Single-Residue Edits to a Nanobody Designed Against an Archaeal Transcription Elongation Factor

The target is an archaeal transcription elongation factor, or possibly one domain of it: MARRKRRKIKVYKRKLPSIFVCPQCGHQSISVNFENSSNSGDLKVAIVKCGFEECGLSDTFEVPKRYEKVDAYCKFVDRFNSGEIG

The starting nanobody, numbered sequentially and not by an antibody scheme, is: QVQLQESGGGLVQAGGSLRLSCAASGSDTYLVYMGWYRQAPGKEREQVAGIRGKRYTRYADSVKGRFTISRDNDTVYLQMNSLKPEDTAVYYCAAGTEVYGPYFDYYDYWGQGTQVTVSS

A model of the two together, with the target as the first chain:
Amino acid sequence: MARRKRRKIKVYKRKLPSIFVCPQCGHQSISVNFENSSNSGDLKVAIVKCGFEECGLSDTFEVPKRYEKVDAYCKFVDRFNSGEIG
Amino acid sequence: QVQLQESGGGLVQAGGSLRLSCAASGSDTYLVYMGWYRQAPGKEREQVAGIRGKRYTRYADSVKGRFTISRDNDTVYLQMNSLKPEDTAVYYCAAGTEVYGPYFDYYDYWGQGTQVTVSS
Repeated sequence: MARRKRRKIKVYKRKLPSIFVCPQCGHQSISVNFENSSNSGDLKVAIVKCGFEECGLSDTFEVPKRYEKVDAYCKFVDRFNSGEIG
Repeated sequence: QVQLQESGGGLVQAGGSLRLSCAASGSDTYLVYMGWYRQAPGKEREQVAGIRGKRYTRYADSVKGRFTISRDNDTVYLQMNSLKPEDTAVYYCAAGTEVYGPYFDYYDYWGQGTQVTVSS
């Protein structure tokens, strides 16, 4: 049996993580921050960065204001996998 | 161990609507990726719609404007409107718990599928 735990412990669902795994280097080092968009009340700017020194992957893009960090992270990973980052 | 159970499939006339549901159970962690795939006879399985995180949605071009994916915790729905015979397929629910790695669309868990048949 794959070892994470030998016996499953019942755990209620909790908040989504705020630091994510980097799709390039694999470290849990991706942070997401939001800033206001200059011309739209419906959008904000997501700033996504890998904090691992030797990686440094980053991206910046607009998202709807209702987006949470996990949503911006998923868009970031999508953009990475499609070759739009870099 | 995550288990996915689809429901809501069936036979419908062209132009009609169906709503698929998929309930996930047995997950100790948040299911970051949930979505729907379909496979028609003789064709490869294709993504229909997905939700990543809470609100990041994607749709296949062939269903945009007709299908709407939505999510309530560990239950995902697919509202299918303006159905066409070409939408006939087995629809599979899929989910994943990982929020990392180079394969964003990799789903670890799959349901058994529910048949959708659209007659002309």

All structures and effects described here come from computation, not from experiment.

The first variant has glycine in place of Tyr56, in the binder's CDR2. The starting design has no reliably modelled position on the target, so the tyrosine has no known partners. In the presence of glycine, predicted binding appears diminished. The variant is also unplaced, leaving no contacts to explain the loss, and the starting design remains the current lead.

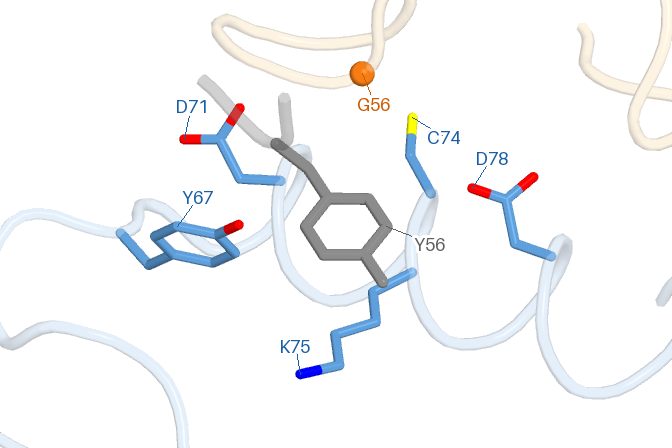
Glycine in place of Tyr56 near target Tyr67, Cys74 and Asp78, with the old side chain gray, the new residue orange and target residues blue. In every panel, a dashed line is a polar contact in that particular model; the text counts only contacts that most of the models share.

Methionine in place of Gly53 adds a flexible, nonpolar side chain to CDR2, again where no contacts can be assigned. With this edit, the model suggests, the binder may well bind less avidly. Its placement stays uncertain, and the edit is dropped.

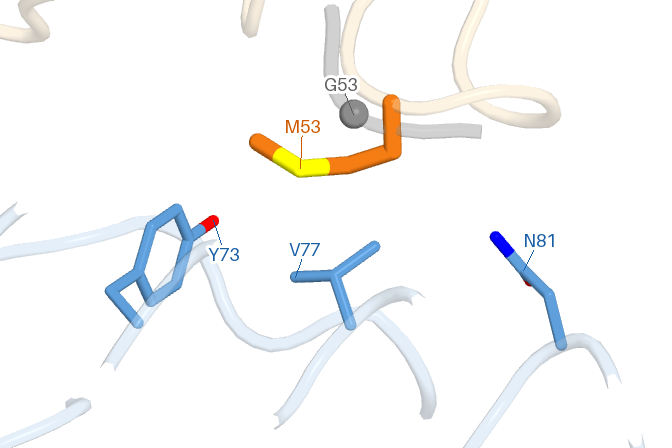
Methionine in place of Gly53 near target Tyr73, Val77 and Asn81, with the old binder laid onto the new pose.

In CDR1, tyrosine in place of Asp28 exchanges a charge with no established partner for an aromatic ring. Were the binder to take on this edit, the predicted result would be a loss of binding. No dependable interface emerges to show why, and Asp28 stays.

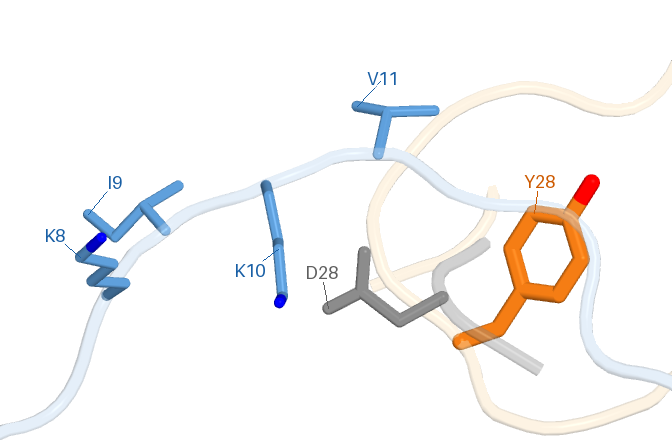
Tyrosine in place of Asp28, with target Lys8, Ile9, Lys10 and Val11.

Proline in place of Tyr30, whose contacts are likewise undefined, removes a ring from CDR1 and constrains the backbone. In its presence, computed binding appears weaker. Either change could be responsible, since the complex remains unresolved, and the tyrosine is kept.

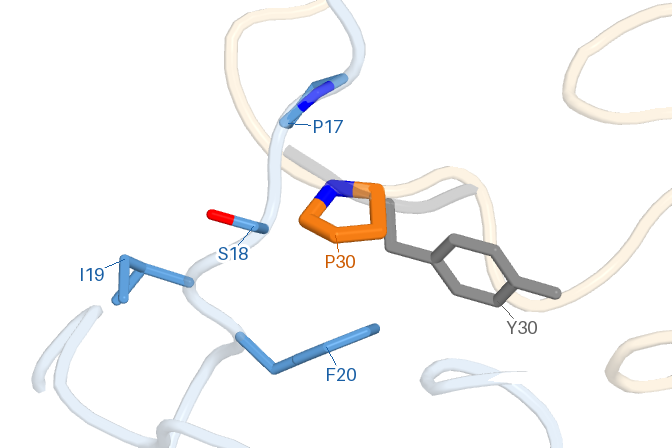
Proline in place of Tyr30 near target Pro17 to Phe20, with the old binder laid onto the new pose.

Leucine in place of Gly53 puts a branched side chain at this still unplaced CDR2 position. With leucine, the binder is expected to hold the target less avidly, and the edit is discarded. As methionine fares similarly, the loop may need the small size or flexibility of glycine, although neither model is firm enough to confirm this.

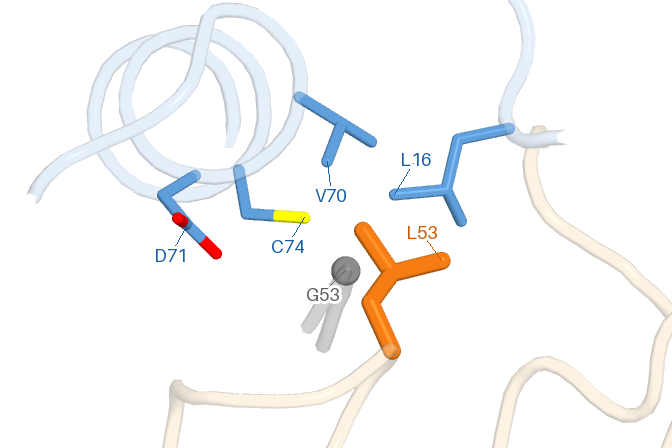
Leucine in place of Gly53, with target Leu16, Val70, Asp71 and Cys74.

Aspartate in place of Gly26 introduces a negative charge into CDR1, at a residue with no identified partner. Were the binder to adopt it, the model predicts essentially no change in binding. The docking remains ambiguous, and the edit is not carried forward.

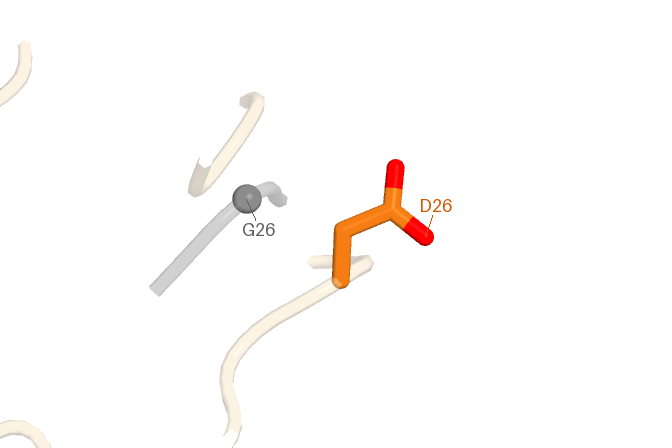
Aspartate in place of Gly26, with no target residue close enough to be drawn.

Phenylalanine in place of Tyr56, whose partners are still unknown, keeps the ring and removes only the hydroxyl. In the presence of this edit, modelled binding appears reduced. This hints that the hydroxyl matters, though there is no trustworthy structure to show how. The starting design is still the current lead.

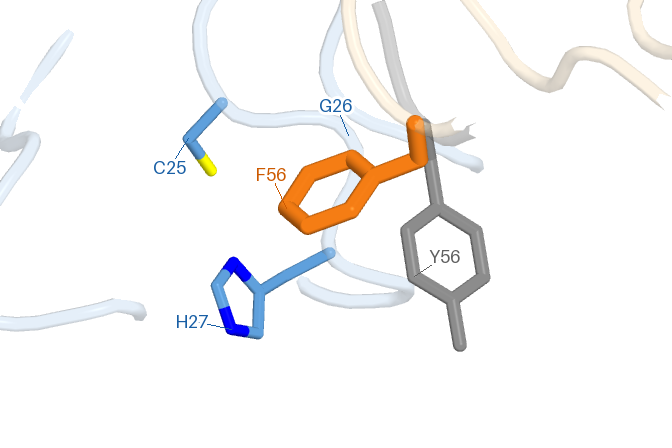
Phenylalanine in place of Tyr56 near target Cys25, Gly26 and His27, with the old binder laid onto the new pose.

Tyrosine in place of Arg55 replaces a positive CDR2 residue, also without assignable contacts, with a neutral aromatic one. With tyrosine, the binder may well bind more avidly, according to the prediction. The complex now takes a defined form, in which Tyr55 rests against target Arg66, Tyr67 and Asp71 and its backbone hydrogen-bonds to Asp71. A ring probably suits this mixture of charged and aromatic groups because it offers a broad surface without repelling Arg66. This variant becomes the current lead.

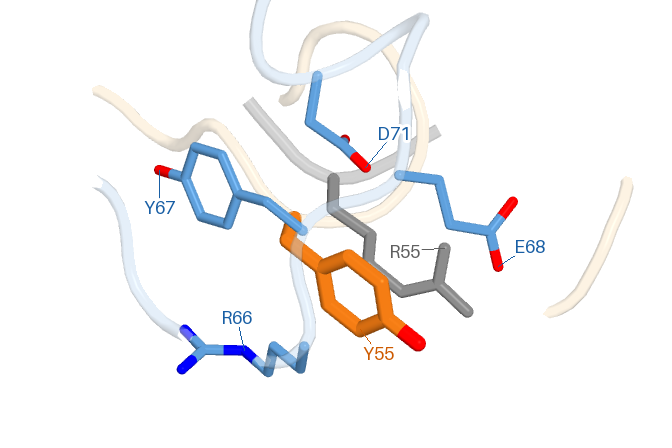
Tyrosine in place of Arg55, with target Arg66, Tyr67, Glu68 and Asp71.

The next variant has tyrosine in place of Pro102, a CDR3 residue that makes no consistent contact with the target. Were the binder to take it on, predicted binding would be about the same. The binder shifts and the ring meets Arg6, near the target's N-terminus, but this contact apparently brings no net benefit. Pro102 is retained.

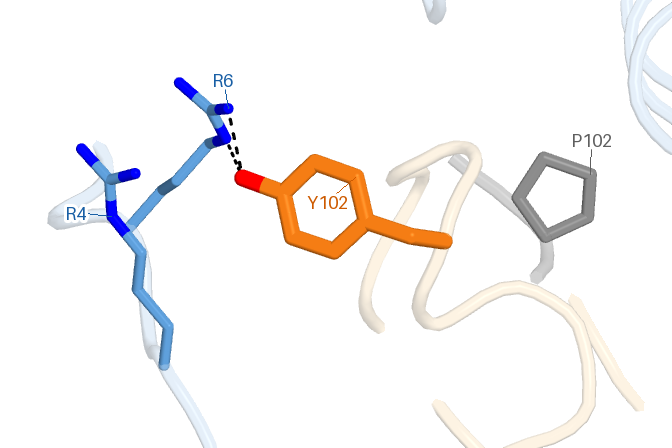
Tyrosine in place of Pro102 near target Arg4 and Arg6, with the old binder laid onto the new pose.

Leucine in place of Tyr103 alters a CDR3 residue that only grazes target Asn81. In its presence, computed binding appears unaffected. Leucine is just as marginal against Asn81, while the binder moves and its Ser27 gains a backbone hydrogen bond to target Lys13. Position 103 seems peripheral, and the current lead stands.

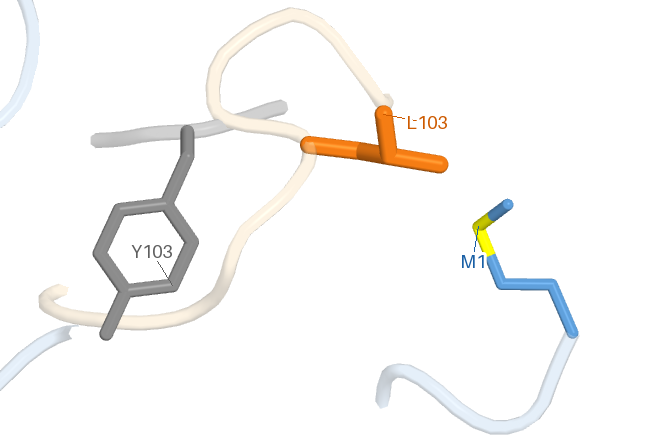
Leucine in place of Tyr103 near target Met1, with the old binder laid onto the new pose.

Tryptophan in place of Val99 enlarges another CDR3 residue that lacks a persistent partner. With tryptophan, the binder is predicted to bind far more avidly. The indole lies against target Leu16, Pro17 and Phe20, in a loop, and Val70 and Tyr73, in a helix. These form a largely hydrophobic patch that valine is presumably too short to reach, and covering it would explain the gain. Trp99 joins Tyr55 in the current lead.

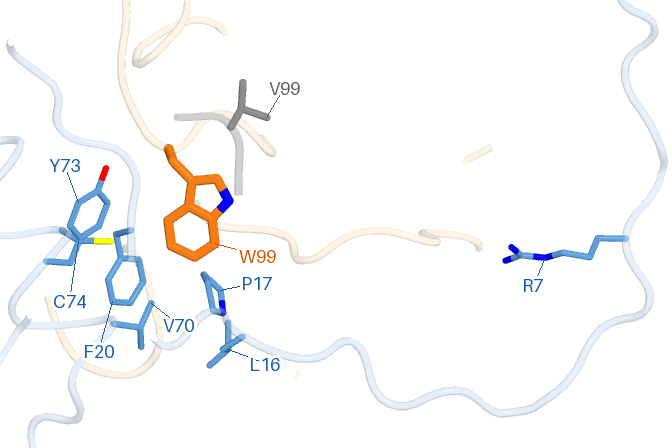
Tryptophan in place of Val99, with target residues including Leu16, Pro17, Phe20, Val70 and Tyr73.

In CDR2, lysine in place of Arg52 preserves the charge of a residue that touches target Cys74. Were the binder to accept this edit, the expected result would be an improvement in binding. Lys52 keeps that contact and forms a salt bridge with target Asp78, which loses its bridge to binder Arg58. Binder Trp99 gains a backbone hydrogen bond to target Tyr73, and binder Phe104 reaches target Cys74. The slimmer lysine may let the loops settle better against the helix, enough to offset binder Asp105 coming close to the like charge of Asp78. The current lead now includes Lys52.

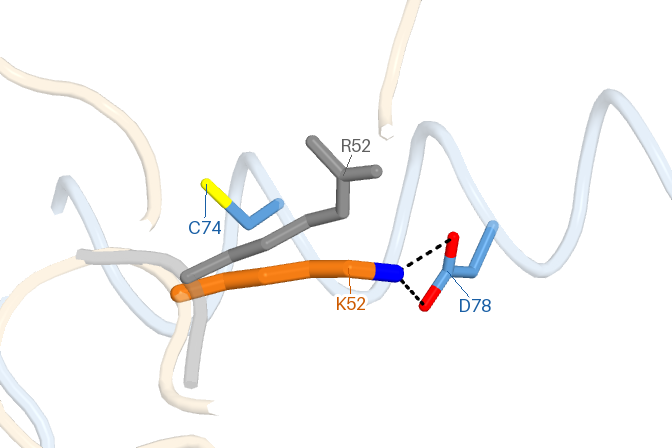
Lysine in place of Arg52, with target Cys74 and Asp78.

Phenylalanine in place of Trp99 shrinks the ring system that now touches target Pro17, Phe20, Val70 and Tyr73. In the presence of phenylalanine, predicted binding appears greatly diminished. The smaller ring still meets Phe20, Val70 and Tyr73, but trades Pro17 for Leu16 and lacks the backbone hydrogen bond to Tyr73. Binder Phe104 leaves target Cys74, binder Asp105 moves away from Asp78, and the framework's Asp74 switches its salt bridge from target Arg14 to Lys13. Taken with valine, this suggests that the patch needs the full breadth of an indole, and Trp99 is kept.

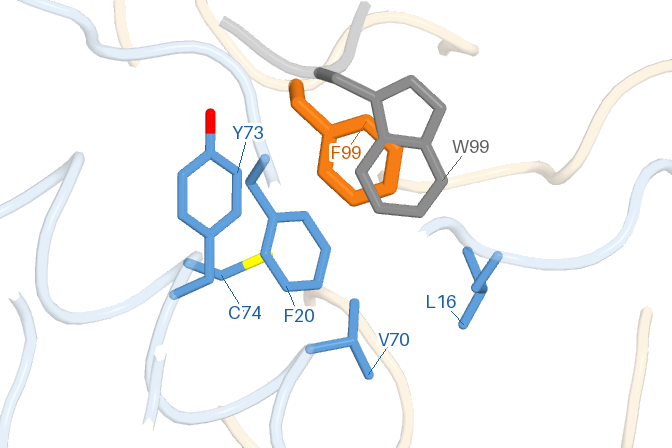
Phenylalanine in place of Trp99 near target Leu16, Phe20, Val70 and Tyr73, with the old binder laid onto the new pose.

Valine in place of Tyr100 shortens the adjacent CDR3 residue, which lies on target Val21 and Pro23. With valine, the modelled binder may well bind less avidly. Only Pro23 remains in reach, and other contacts lapse: binder Tyr55 with target Glu68, Phe104 with Cys74, and the Trp99 hydrogen bond to Tyr73. The tyrosine probably both covers this nonpolar stretch and steadies CDR3, so the edit is set aside.

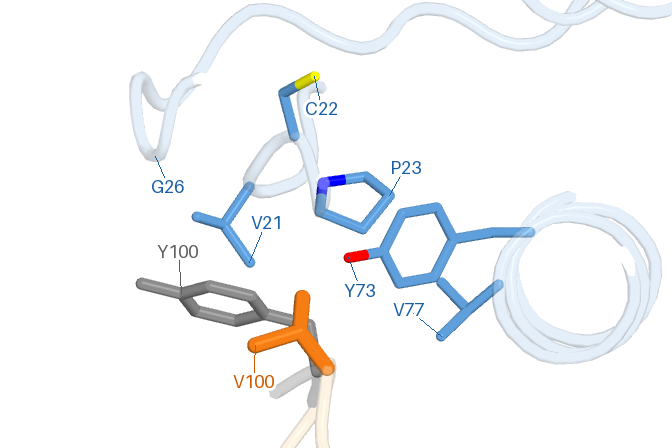
Valine in place of Tyr100, with target residues including Val21, Cys22 and Pro23.

Threonine in place of Tyr56 keeps a hydroxyl but removes the ring. In the current lead, this tyrosine contacts target Tyr67, Cys74, Lys75 and Asp78 and hydrogen-bonds to Asp78. Were the binder to take on threonine, the predicted result would be a large loss of binding. The model can no longer place the binder with confidence. Together with the glycine and phenylalanine variants of the starting design, this implies a need for both a ring along the helix and a hydroxyl at its tip. Tyr56 stays.

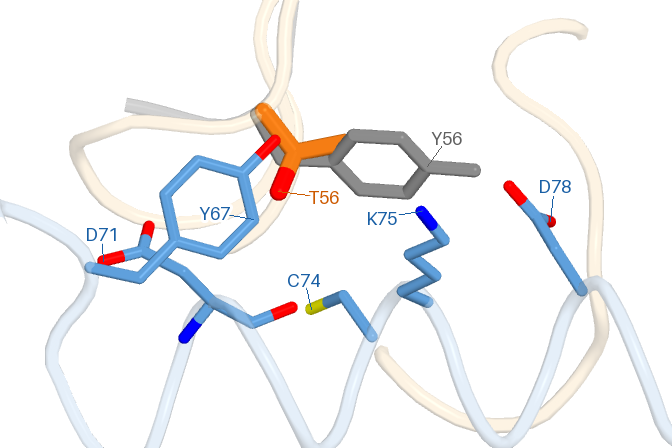
Threonine in place of Tyr56 near target Tyr67, Cys74, Lys75 and Asp78, with the variant laid onto the earlier design's pose.

Glutamate in place of Tyr55 puts an acid where the ring meets target Arg66, Tyr67, Glu68 and Asp71. In its presence, computed binding appears sharply reduced. Glu55 forms a salt bridge with Arg66 and keeps the Tyr67 contact and the backbone bond to Asp71, but loses Glu68. The binder shifts, and its Arg58 again pairs with target Asp78. These bridges seem not to compensate for the missing ring and for a negative charge beside Glu68 and Asp71. Tyrosine, which outperforms residues of either charge here, is retained.

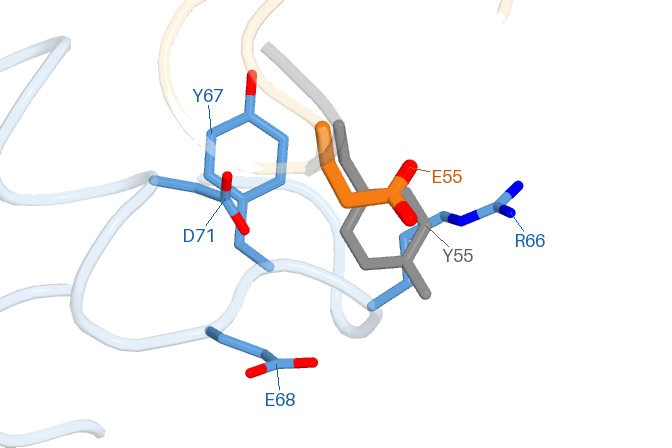
Glutamate in place of Tyr55, with target Arg66, Tyr67, Glu68 and Asp71.

Aspartate in place of Tyr30 changes a CDR1 residue now seen against target Arg14, Leu16 and Val70. With aspartate, the binder is expected to bind much less avidly. Asp30 touches Arg14 and Lys15 and hydrogen-bonds to their backbone, but abandons Leu16 and Val70. As the binder moves, its Arg58 bridges to target Asp78, while its Tyr55 loses Glu68 and its Tyr100 loses Pro23. Polar bonds appear to be a poor substitute for the nonpolar contact, and the edit is dropped.

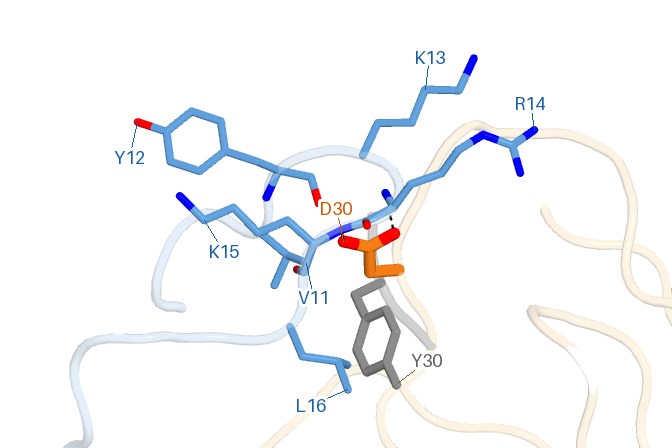
Aspartate in place of Tyr30 near target Val11 to Leu16, with the old binder laid onto the new pose.

Arginine in place of Tyr30 presents a long, positive side chain to the same target residues, Arg14, Leu16 and Val70. Were the binder to adopt it, the model predicts a substantial loss of binding. Arg30 touches only Leu16, and the binder also loses the Trp99 hydrogen bond to Tyr73 and the Tyr100 contact with Pro23. Length evidently cannot replace the ring, and repulsion from Arg14 may add to the cost. The current lead is unchanged.

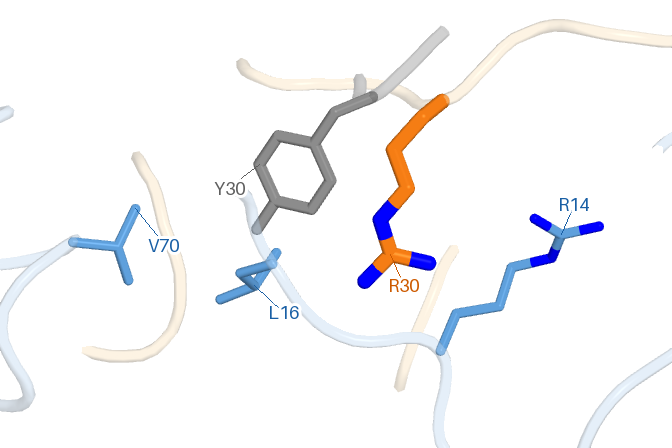
Arginine in place of Tyr30, with target Arg14, Leu16 and Val70.

Valine in place of Tyr30 offers a small hydrophobic group where the ring spans target Arg14, Leu16 and Val70. In the presence of valine, predicted binding appears greatly weakened. The binder shifts, bringing Val30 against target Pro17, Ser18, Phe20 and Val70. Binder Trp99 loses Pro17, Tyr55 loses Glu68, and the framework's Asp74 loses its bridge to target Arg14. Since proline, aspartate, arginine and valine all fall short, the position probably requires a large, flat side chain that holds CDR1 in register. Tyr30 is kept.

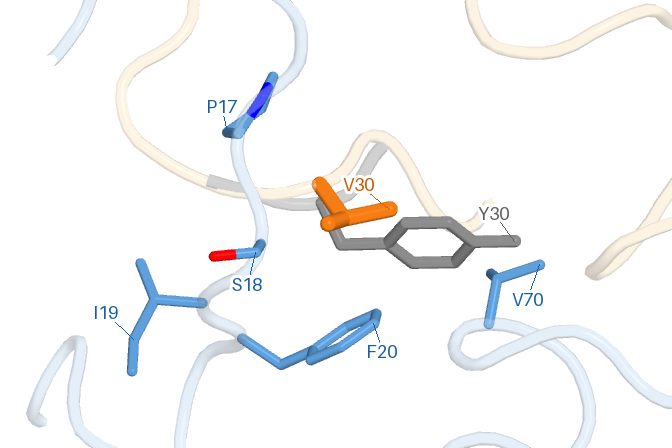
Valine in place of Tyr30 near target Pro17 to Phe20 and Val70, with the old binder laid onto the new pose.

The best design overall therefore carries Lys52, Tyr55 and Trp99. It is predicted to bind far better than the starting design, through a confidently modelled interface, and its sequence is: QVQLQESGGGLVQAGGSLRLSCAASGSDTYLVYMGWYRQAPGKEREQVAGIKGKYYTRYADSVKGRFTISRDNDTVYLQMNSLKPEDTAVYYCAAGTEWYGPYFDYYDYWGQGTQVTVSS

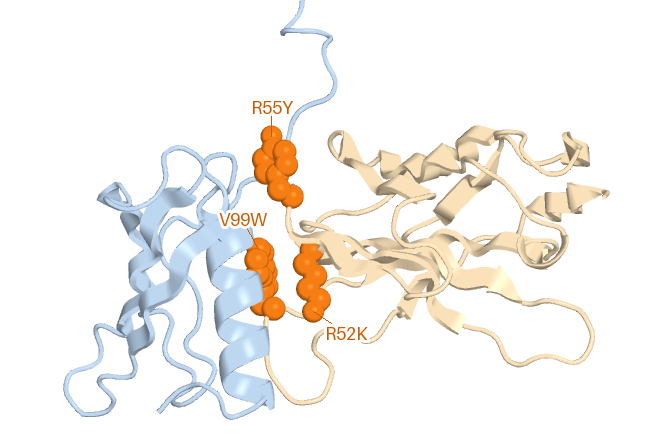
The final complex, with the target pale blue, the binder pale orange and the side chains that differ from the start shown as orange spheres.

For this target, the predictions favor large aromatic side chains over the helical surface from Val70 to Asp78 and the loops beside it. Tryptophan at binder position 99 covers the hydrophobic patch around target Phe20, Val70 and Tyr73. Tyrosine is preferred at 30, against Arg14, Leu16 and Val70; at 55, against Arg66 to Glu68 and Asp71; at 56, along the helix with a hydrogen bond to Asp78; and at 100, over Val21 and Pro23. Lysine is favored over arginine at 52, where it pairs with Asp78. The model also shows binder Lys54 paired with target Glu68, binder Asp74 paired with target Arg14, and binder Phe104 on target Cys74 and Val77, though no variant tests these directly.

The predictions disfavor smaller side chains at the key aromatic positions, charges at 30 or 55 even when they create new polar bonds and, less certainly, bulk at 53 or tyrosine at 28. The edits tried at 26, 102 and 103 make little computed difference.